Biochemist: What is the target?

Structural biologist: A bacterial protein annotated as containing a BPTI/Kunitz inhibitor domain. The site combines acidic strand residues with tyrosine-bearing loops and the C-terminal stretch.

Biochemist: The target sequence is: MRYTLILFIIFLSSCDIFDDEGDQLGTCVFYELNTNYDPPLNEYDCWDDISQTACGGTWYLDQSCSEFCEEKQNEQYTLCNTY

The starting nanobody is: QVQLVESGGGLVQAGGSLRLSCAASGRTDSIKAIGWFRQAPGKEREIVGAIVWKYGAKYYADSVRGRVTISRDYAQNTVYLQMNSLKPEDTAVYYCAAIDLRSRGKLSRAESYDYWGQGTQVTVSS

A model of the two together, with the target as the first chain:
């Protein structure tokens, strides 16, 4: 039954990448104001290829860490790390 | 490609001061940060501090906080490590390293750094 539902979804949202348990893989981002720097920095930590259920932070389906951090380079006092 | 050359190492008495230099050349517009690391005999390489290239924001390891200062000469693409109140425990080979804007990992971890100098020996005698 779940496979039949996936077929309907595939017609609408093809080309998604899945992990071993069938979850979609996306990008997981964590944010912190890091006061160990002087001046403090807005620090983002970004992991590619994380399922939504495994992500404890903000999850994105259609954006890589490279793309996320490239956008963040335009923000002042911002440090963006990819993993 | 980024090239890094350290200088300023040597022998110094305990309680003394020393300034290390890290001259950067090549594709320096791609640098995210410059870090200073040290490795004592029989120990793992550890961070001393780092400077974020774009903002000049500085990070120092707790073991050296208050005794070291990182600064940058924008005209010469050189980063300095000023070390004061030196102790025999500060004896190590000191390395500067650069992390590229597109590199992975945290600035505090040596594995994140793409380019390394050859190192300069600092020896603090009692």
């Amino acid at each position: 039954m779940r496979y039949t539902l996936i077929l309907f979804i595939i017609f609408l949202s093809s080309c998604d990448i899945f992990d071993d348990e069938g979850d979609q893989l996306g990008t997981c981002v964590f944010y912190e104001l890091n006061t160990n720097y002087d001046p403090p920095l807005n620090e983002y930590d970004c992991w590619d290829d994380i399922s939504q259920t495994a992500c404890g932070g903000t999850w994105y389906l259609d954006q890589s860490c490279s793309e996320f951090c490239e956008e963040k380079q335009n923000e002042q006092y911002t440090l963006c790390n990819t993993y | 490609q980024v090239q890094l050359v350290e200088s300023g190492g040597g022998l110094v008495q305990a309680g003394g001061s020393l300034r290390l230099s890290c001259a950067a050349s090549g594709r320096t517009d791609s640098i995210k940060a410059i870090g200073w690391f040290r490795q004592a005999p029989g120990k793992e390489r550890e961070i001393v501090g780092a400077i974020v290239w774009k903002y000049g924001a500085k990070y120092y390891a707790d073991s050296v906080r208050g005794r070291v200062t990182i600064s940058r000469d924008y005209a010469q693409n050189t980063v300095y490590l000023q070390m004061n109140s030196l102790k025999p425990e500060d004896t190590a080979v000191y390395y500067c390293a650069a992390i590229d804007l597109r590199s992975r990992g945290k600035l505090s971890r040596a594995e994140s750094y793409d380019y390394w100098g050859q190192g300069t020996q600092v020896t603090v005698s009692s």

Structural biologist: Numbering runs sequentially along each chain, without an antibody scheme. Every structure and binding effect we discuss is computed, not measured.

Biochemist: The first mutant is K106N, in the binder's CDR3. What happens?

Structural biologist: Predicted binding is weaker. K106 forms salt bridges with target E43 and D45 and rests against Y83. The mutant has no reliable pose, probably because short, neutral asparagine cannot replace that charge pairing.

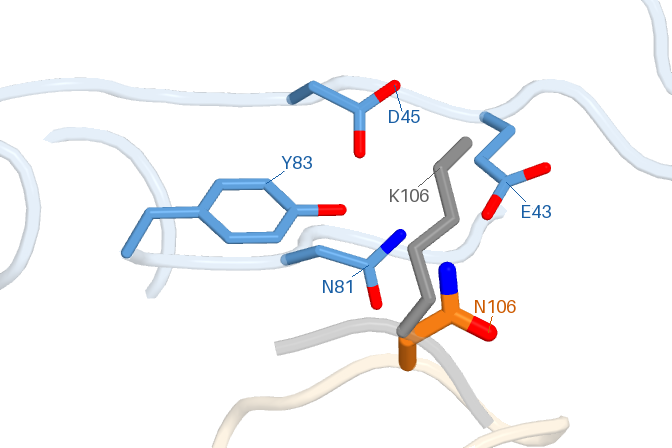
K106N near target E43, D45, N81 and Y83, with the old side chain gray, the new one orange and target residues blue. Dashes in these pictures mark polar contacts in a single prediction; the text goes by what most predictions agree on, which may be fewer bonds.

Biochemist: And G105S, next door?

Structural biologist: The modelled interface deteriorates. G105 makes a backbone-to-backbone hydrogen bond with target T82, and with serine the docking becomes uncertain. That close approach may require glycine's small size or flexibility.

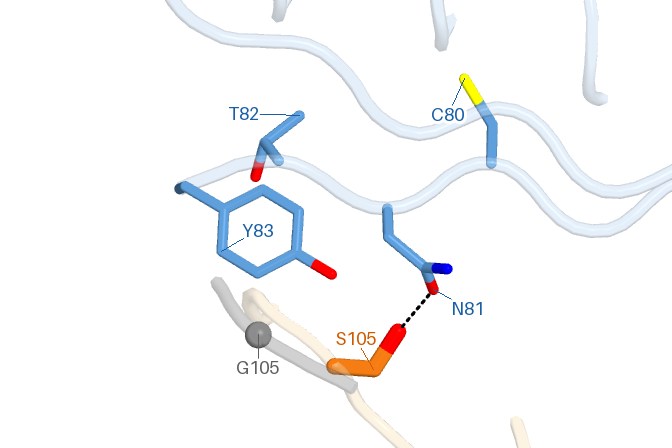
G105S beside target C80, N81, T82 and Y83.

Biochemist: What about Y55A and A57Q in CDR2, with L101Y in CDR3?

Structural biologist: Together they weaken predicted binding, leaving no dependable pose. Y55 normally lies against target Q76, Y77 and T78 and hydrogen-bonds to the backbone of E75 and Y77. A57 sits against Y37, P39 and L41, while L101 only grazes Q73. Losing the tyrosine is a plausible cause, but no change is isolated.

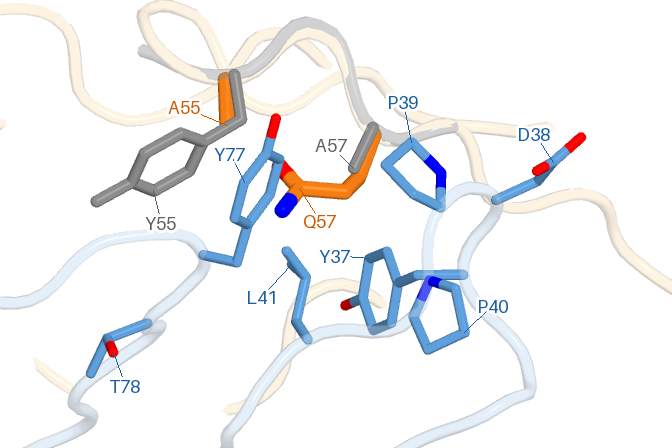
Y55A and A57Q laid onto the earlier pose, near target Y37, P39, L41 and Y77.

Biochemist: Suppose Y55T comes with S103R and K106H in CDR3?

Structural biologist: Predicted binding is weaker, and the placement is uncertain. S103 only brushes target T82, but threonine lacks Y55's ring and reach, and mostly neutral histidine is a poor substitute for lysine beside E43 and D45. Any of the changes could contribute.

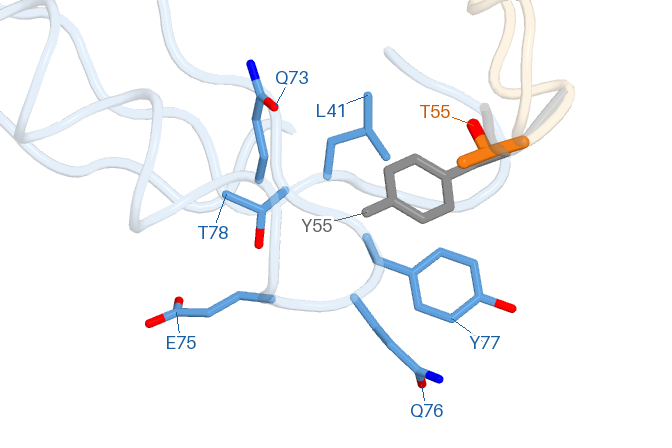
Y55T laid onto the earlier pose, near target E75, Q76, Y77 and T78.

Biochemist: How does L101N fare alone?

Structural biologist: The modelled interface improves, making this the incumbent. Leucine hardly reaches target Q73, and asparagine has no steady contact. Elsewhere, binder R104 gains packing on C69 and a backbone bond with T82, and K106 meets N81. R104 loses its packing on Y83, and binder K32 and K54 lose bonds to the backbone of C80 and Q73. The benefit seems indirect, perhaps through loop shape.

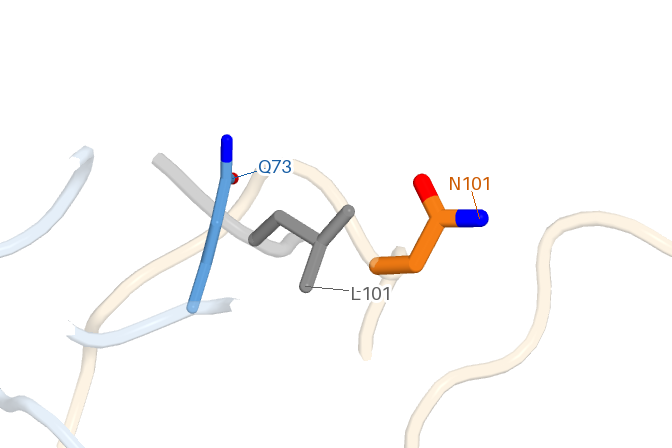
L101N near target Q73.

Biochemist: With N101 in place, what does L107R do in CDR3?

Structural biologist: Predicted binding is about the same, so the incumbent stays. Leucine skims target Y37 and L79, whereas arginine lies against L79 and hydrogen-bonds to N81. But binder A57 loses Y37 and P39, so gains and losses may cancel.

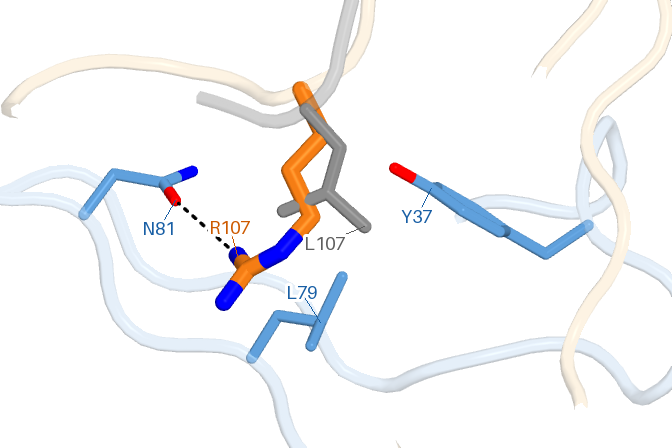
L107R among target Y37, L79 and N81.

Biochemist: And L107I?

Structural biologist: The modelled interface holds level, and the change is not kept. Isoleucine settles against target L79, a natural hydrophobic partner, while binder R104 loses its C69 contact and its backbone bond with T82.

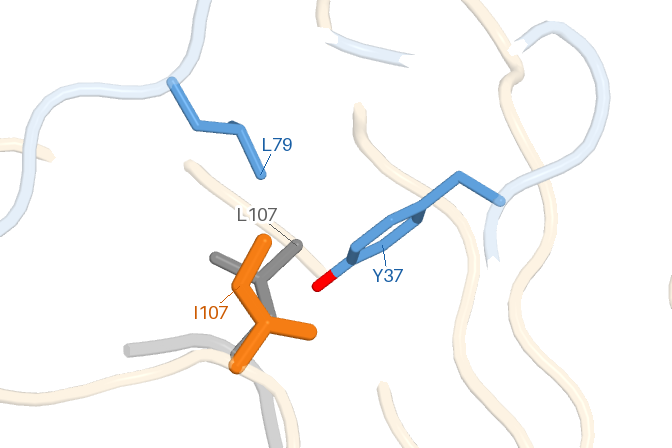
L107I near target Y37 and L79.

Biochemist: Back in CDR2, what about A57W?

Structural biologist: There is little change in predicted binding, so alanine stays. Tryptophan keeps target P39 and L41, gives up Y37 and reaches Y77 and L79. The pose shifts, bringing binder Y60 and D62 to bond with N36 but costing Y55 its Q76 packing and Y77 bond.

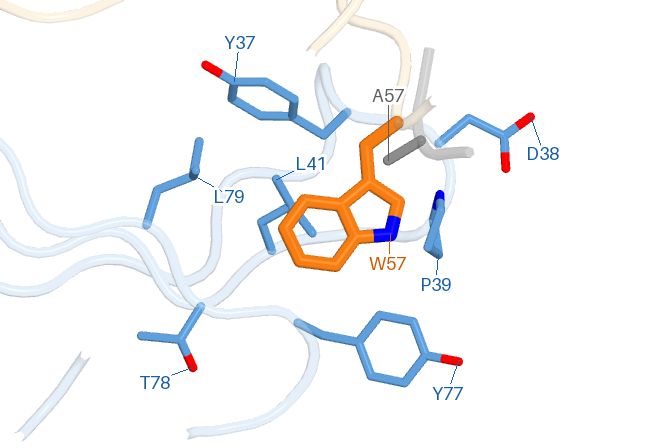
A57W among target Y37, P39, L41, Y77 and L79.

Biochemist: A57L, then?

Structural biologist: Predicted binding is much weaker. Alanine's fit against target Y37, P39 and L41 gives way to no credible pose. Size alone cannot explain it, since tryptophan is tolerated; shape may matter.

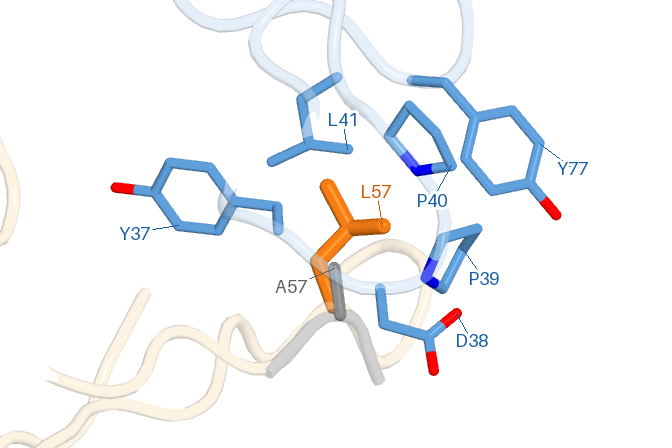
A57L laid onto the earlier pose, near target Y37, P39 and L41.

Biochemist: What follows from K58E, also in CDR2?

Structural biologist: The modelled interface deteriorates sharply, with no settled pose. K58 bonds to target D38 backbone to backbone, which glutamate could also do in principle. I suspect repulsion from D38 and this generally acidic target.

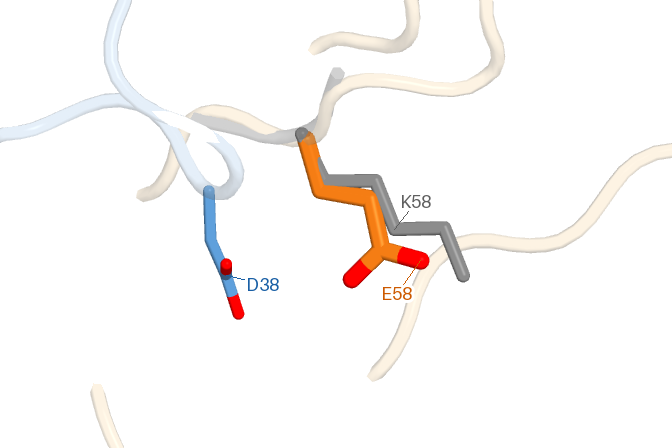
K58E laid onto the earlier pose, beside target D38.

Biochemist: How about K58I, K106R and L107R together?

Structural biologist: Much weaker predicted binding. The incumbent's backbone bond to target D38, salt bridges to E43 and D45 and light touch on Y37 and L79 give way to uncertain docking. L107R alone is neutral and K106R retains the charge, so those contacts offer no clear explanation.

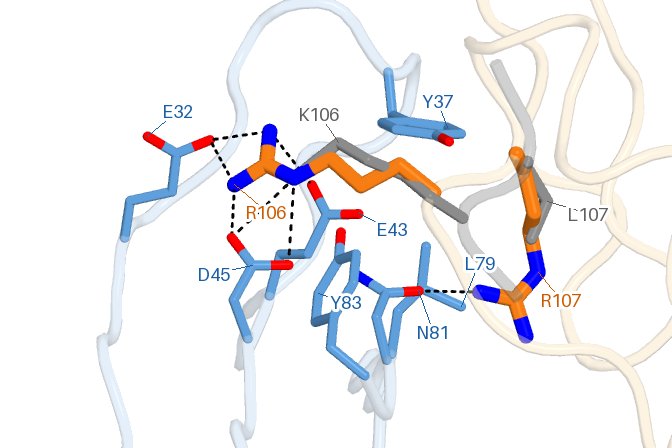
K106R and L107R near target E32, E43, D45, L79 and N81.

Biochemist: And I99M, K106R and R109E, all in CDR3?

Structural biologist: Predicted binding is stronger, and this becomes the incumbent. R106 keeps the salt bridges to target E43 and D45 and adds E32, as suits arginine's broad charged tip. Neither residue at 99 makes steady contact, and E109 loses R109's faint touch on Y83. Binder K32 also gains bonds to C80 and N81. The new salt bridge is an attractive explanation, but the changes share the credit.

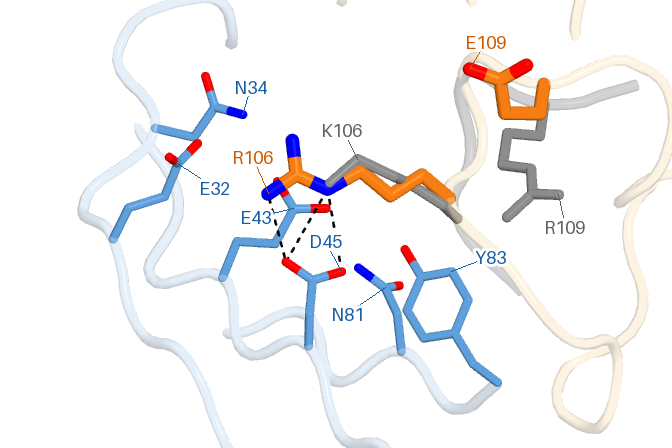
K106R and R109E near target E32, E43, D45 and Y83.

Biochemist: What does L107R do in this background?

Structural biologist: The modelled interface improves, so the incumbent now carries R107. Leucine here rests on target Y37; arginine instead lies along L79 and hydrogen-bonds to N81. Binder K54 gains a bond to T78's backbone, Y55 reaches L41 and Y60 pairs with N36, though K32 loses its bonds. Arginine makes the same contacts as when it was neutral, so its value apparently depends on its surroundings.

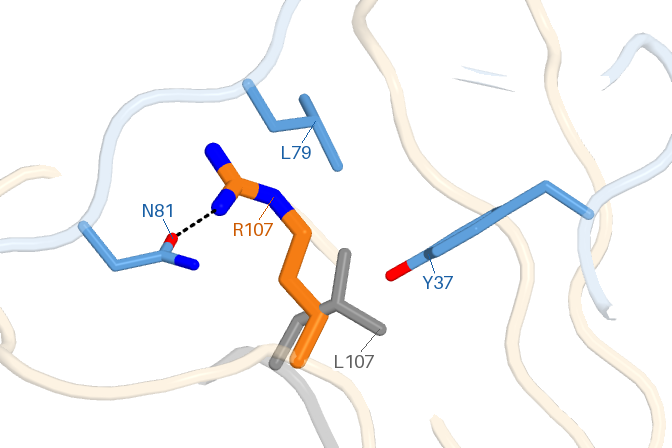
L107R near target Y37, L79 and N81.

Biochemist: And R107W?

Structural biologist: Predicted binding is far weaker, without a trustworthy pose. Arginine can lay its flexible stem on target L79 while its tip bonds to N81. Leucine and isoleucine are also accommodated, so tryptophan's rigid bulk is the likely problem.

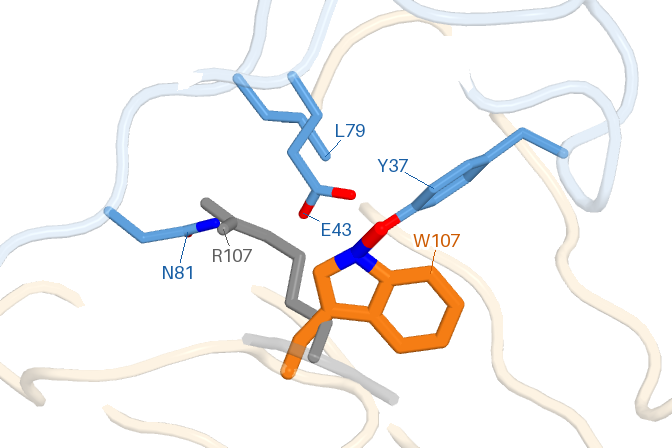
R107W among target Y37, E43, L79 and N81.

Biochemist: What about G105R?

Structural biologist: The modelled interface deteriorates badly. Glycine's backbone bond with target T82 is replaced by no defined pose, even though positive charge might seem to suit this target.

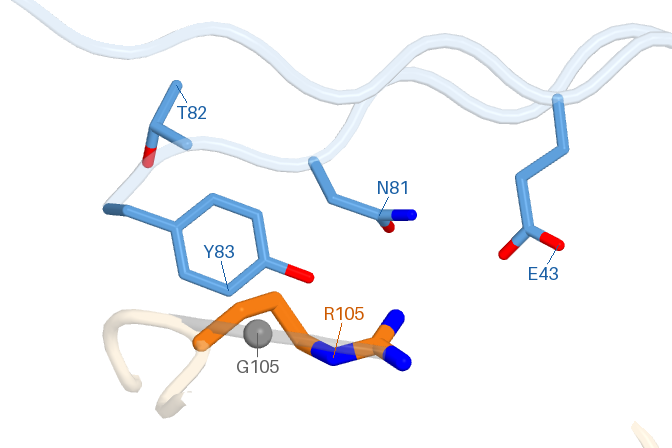
G105R laid onto the earlier pose, near target E43, N81, T82 and Y83.

Biochemist: And the opposite charge, G105E?

Structural biologist: Again predicted binding is much weaker, with no reliable pose to preserve the T82 bond. Serine, arginine and glutamate all fare worse, which suggests that having a side chain at all is the trouble.

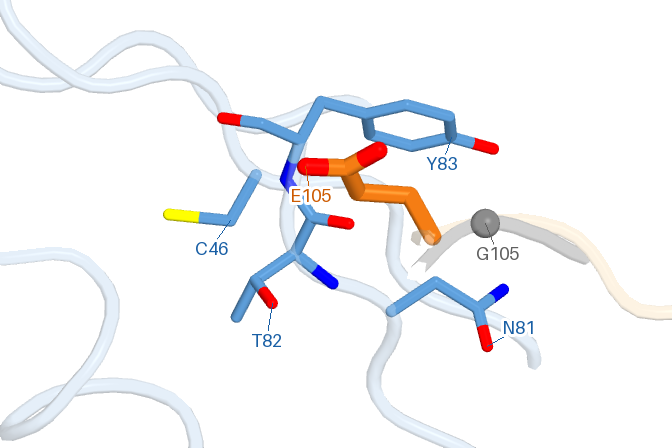
G105E laid onto the earlier pose, near target C46, N81, T82 and Y83.

Biochemist: What does K58I do by itself?

Structural biologist: Predicted binding is essentially unchanged, and K58 stays. Isoleucine preserves the backbone bond with target D38, so positive charge seems dispensable here. This mutant also contains the whole K58I, K106R and L107R set that fared so poorly earlier, implying that M99, E109 or both make that combination tolerable.

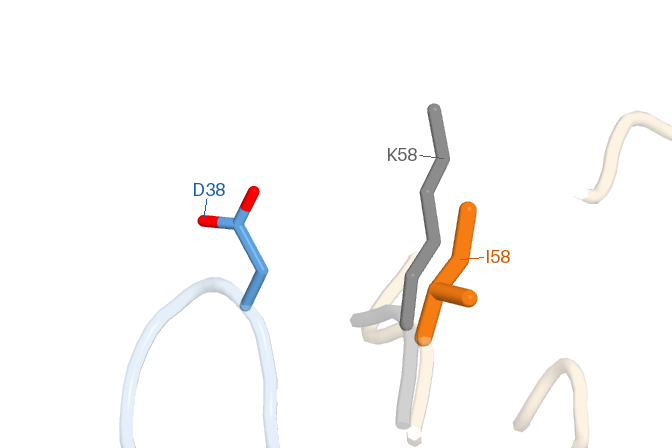
K58I beside target D38.

Biochemist: Which design is best overall?

Structural biologist: The incumbent, carrying I99M, L101N, K106R, L107R and R109E. Its predicted binding is far stronger than the starting nanobody's, and its interface is confidently modelled.

Its sequence is: QVQLVESGGGLVQAGGSLRLSCAASGRTDSIKAIGWFRQAPGKEREIVGAIVWKYGAKYYADSVRGRVTISRDYAQNTVYLQMNSLKPEDTAVYYCAAMDNRSRGRRSEAESYDYWGQGTQVTVSS

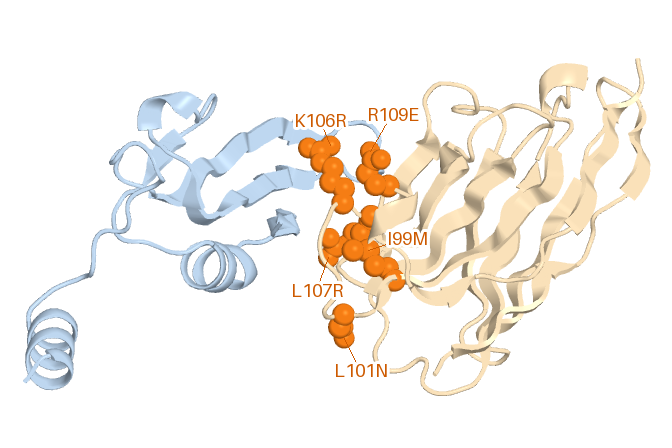
The final complex, with the target pale blue, the binder pale orange and side chains that differ from the start as orange spheres.

Biochemist: So what does this target want from a binder?

Structural biologist: In CDR3, the predictions favor a long positive side chain at 106 facing target E32, E43 and D45, glycine at 105 against T82, and, in the right background, arginine at 107 spanning L79 and N81. Binder R104 rests on T82 and Y83. They also favor N101 over leucine, despite its lack of steady contact.

In CDR2, they favor keeping Y55 against target L41 and the E75 to T78 stretch, although it is only replaced alongside other changes. A57 sits on L41, and the backbone at 58 pairs with D38. Binder V52 and Y59 cover Y37, K54 bonds to the backbone of Q73 and T78, and framework Y60, D62 and R65 engage N36, though none of these is varied.

The predictions argue against any side chain at 105, a short neutral one at 106, tryptophan at 107, leucine at 57 and glutamate at 58.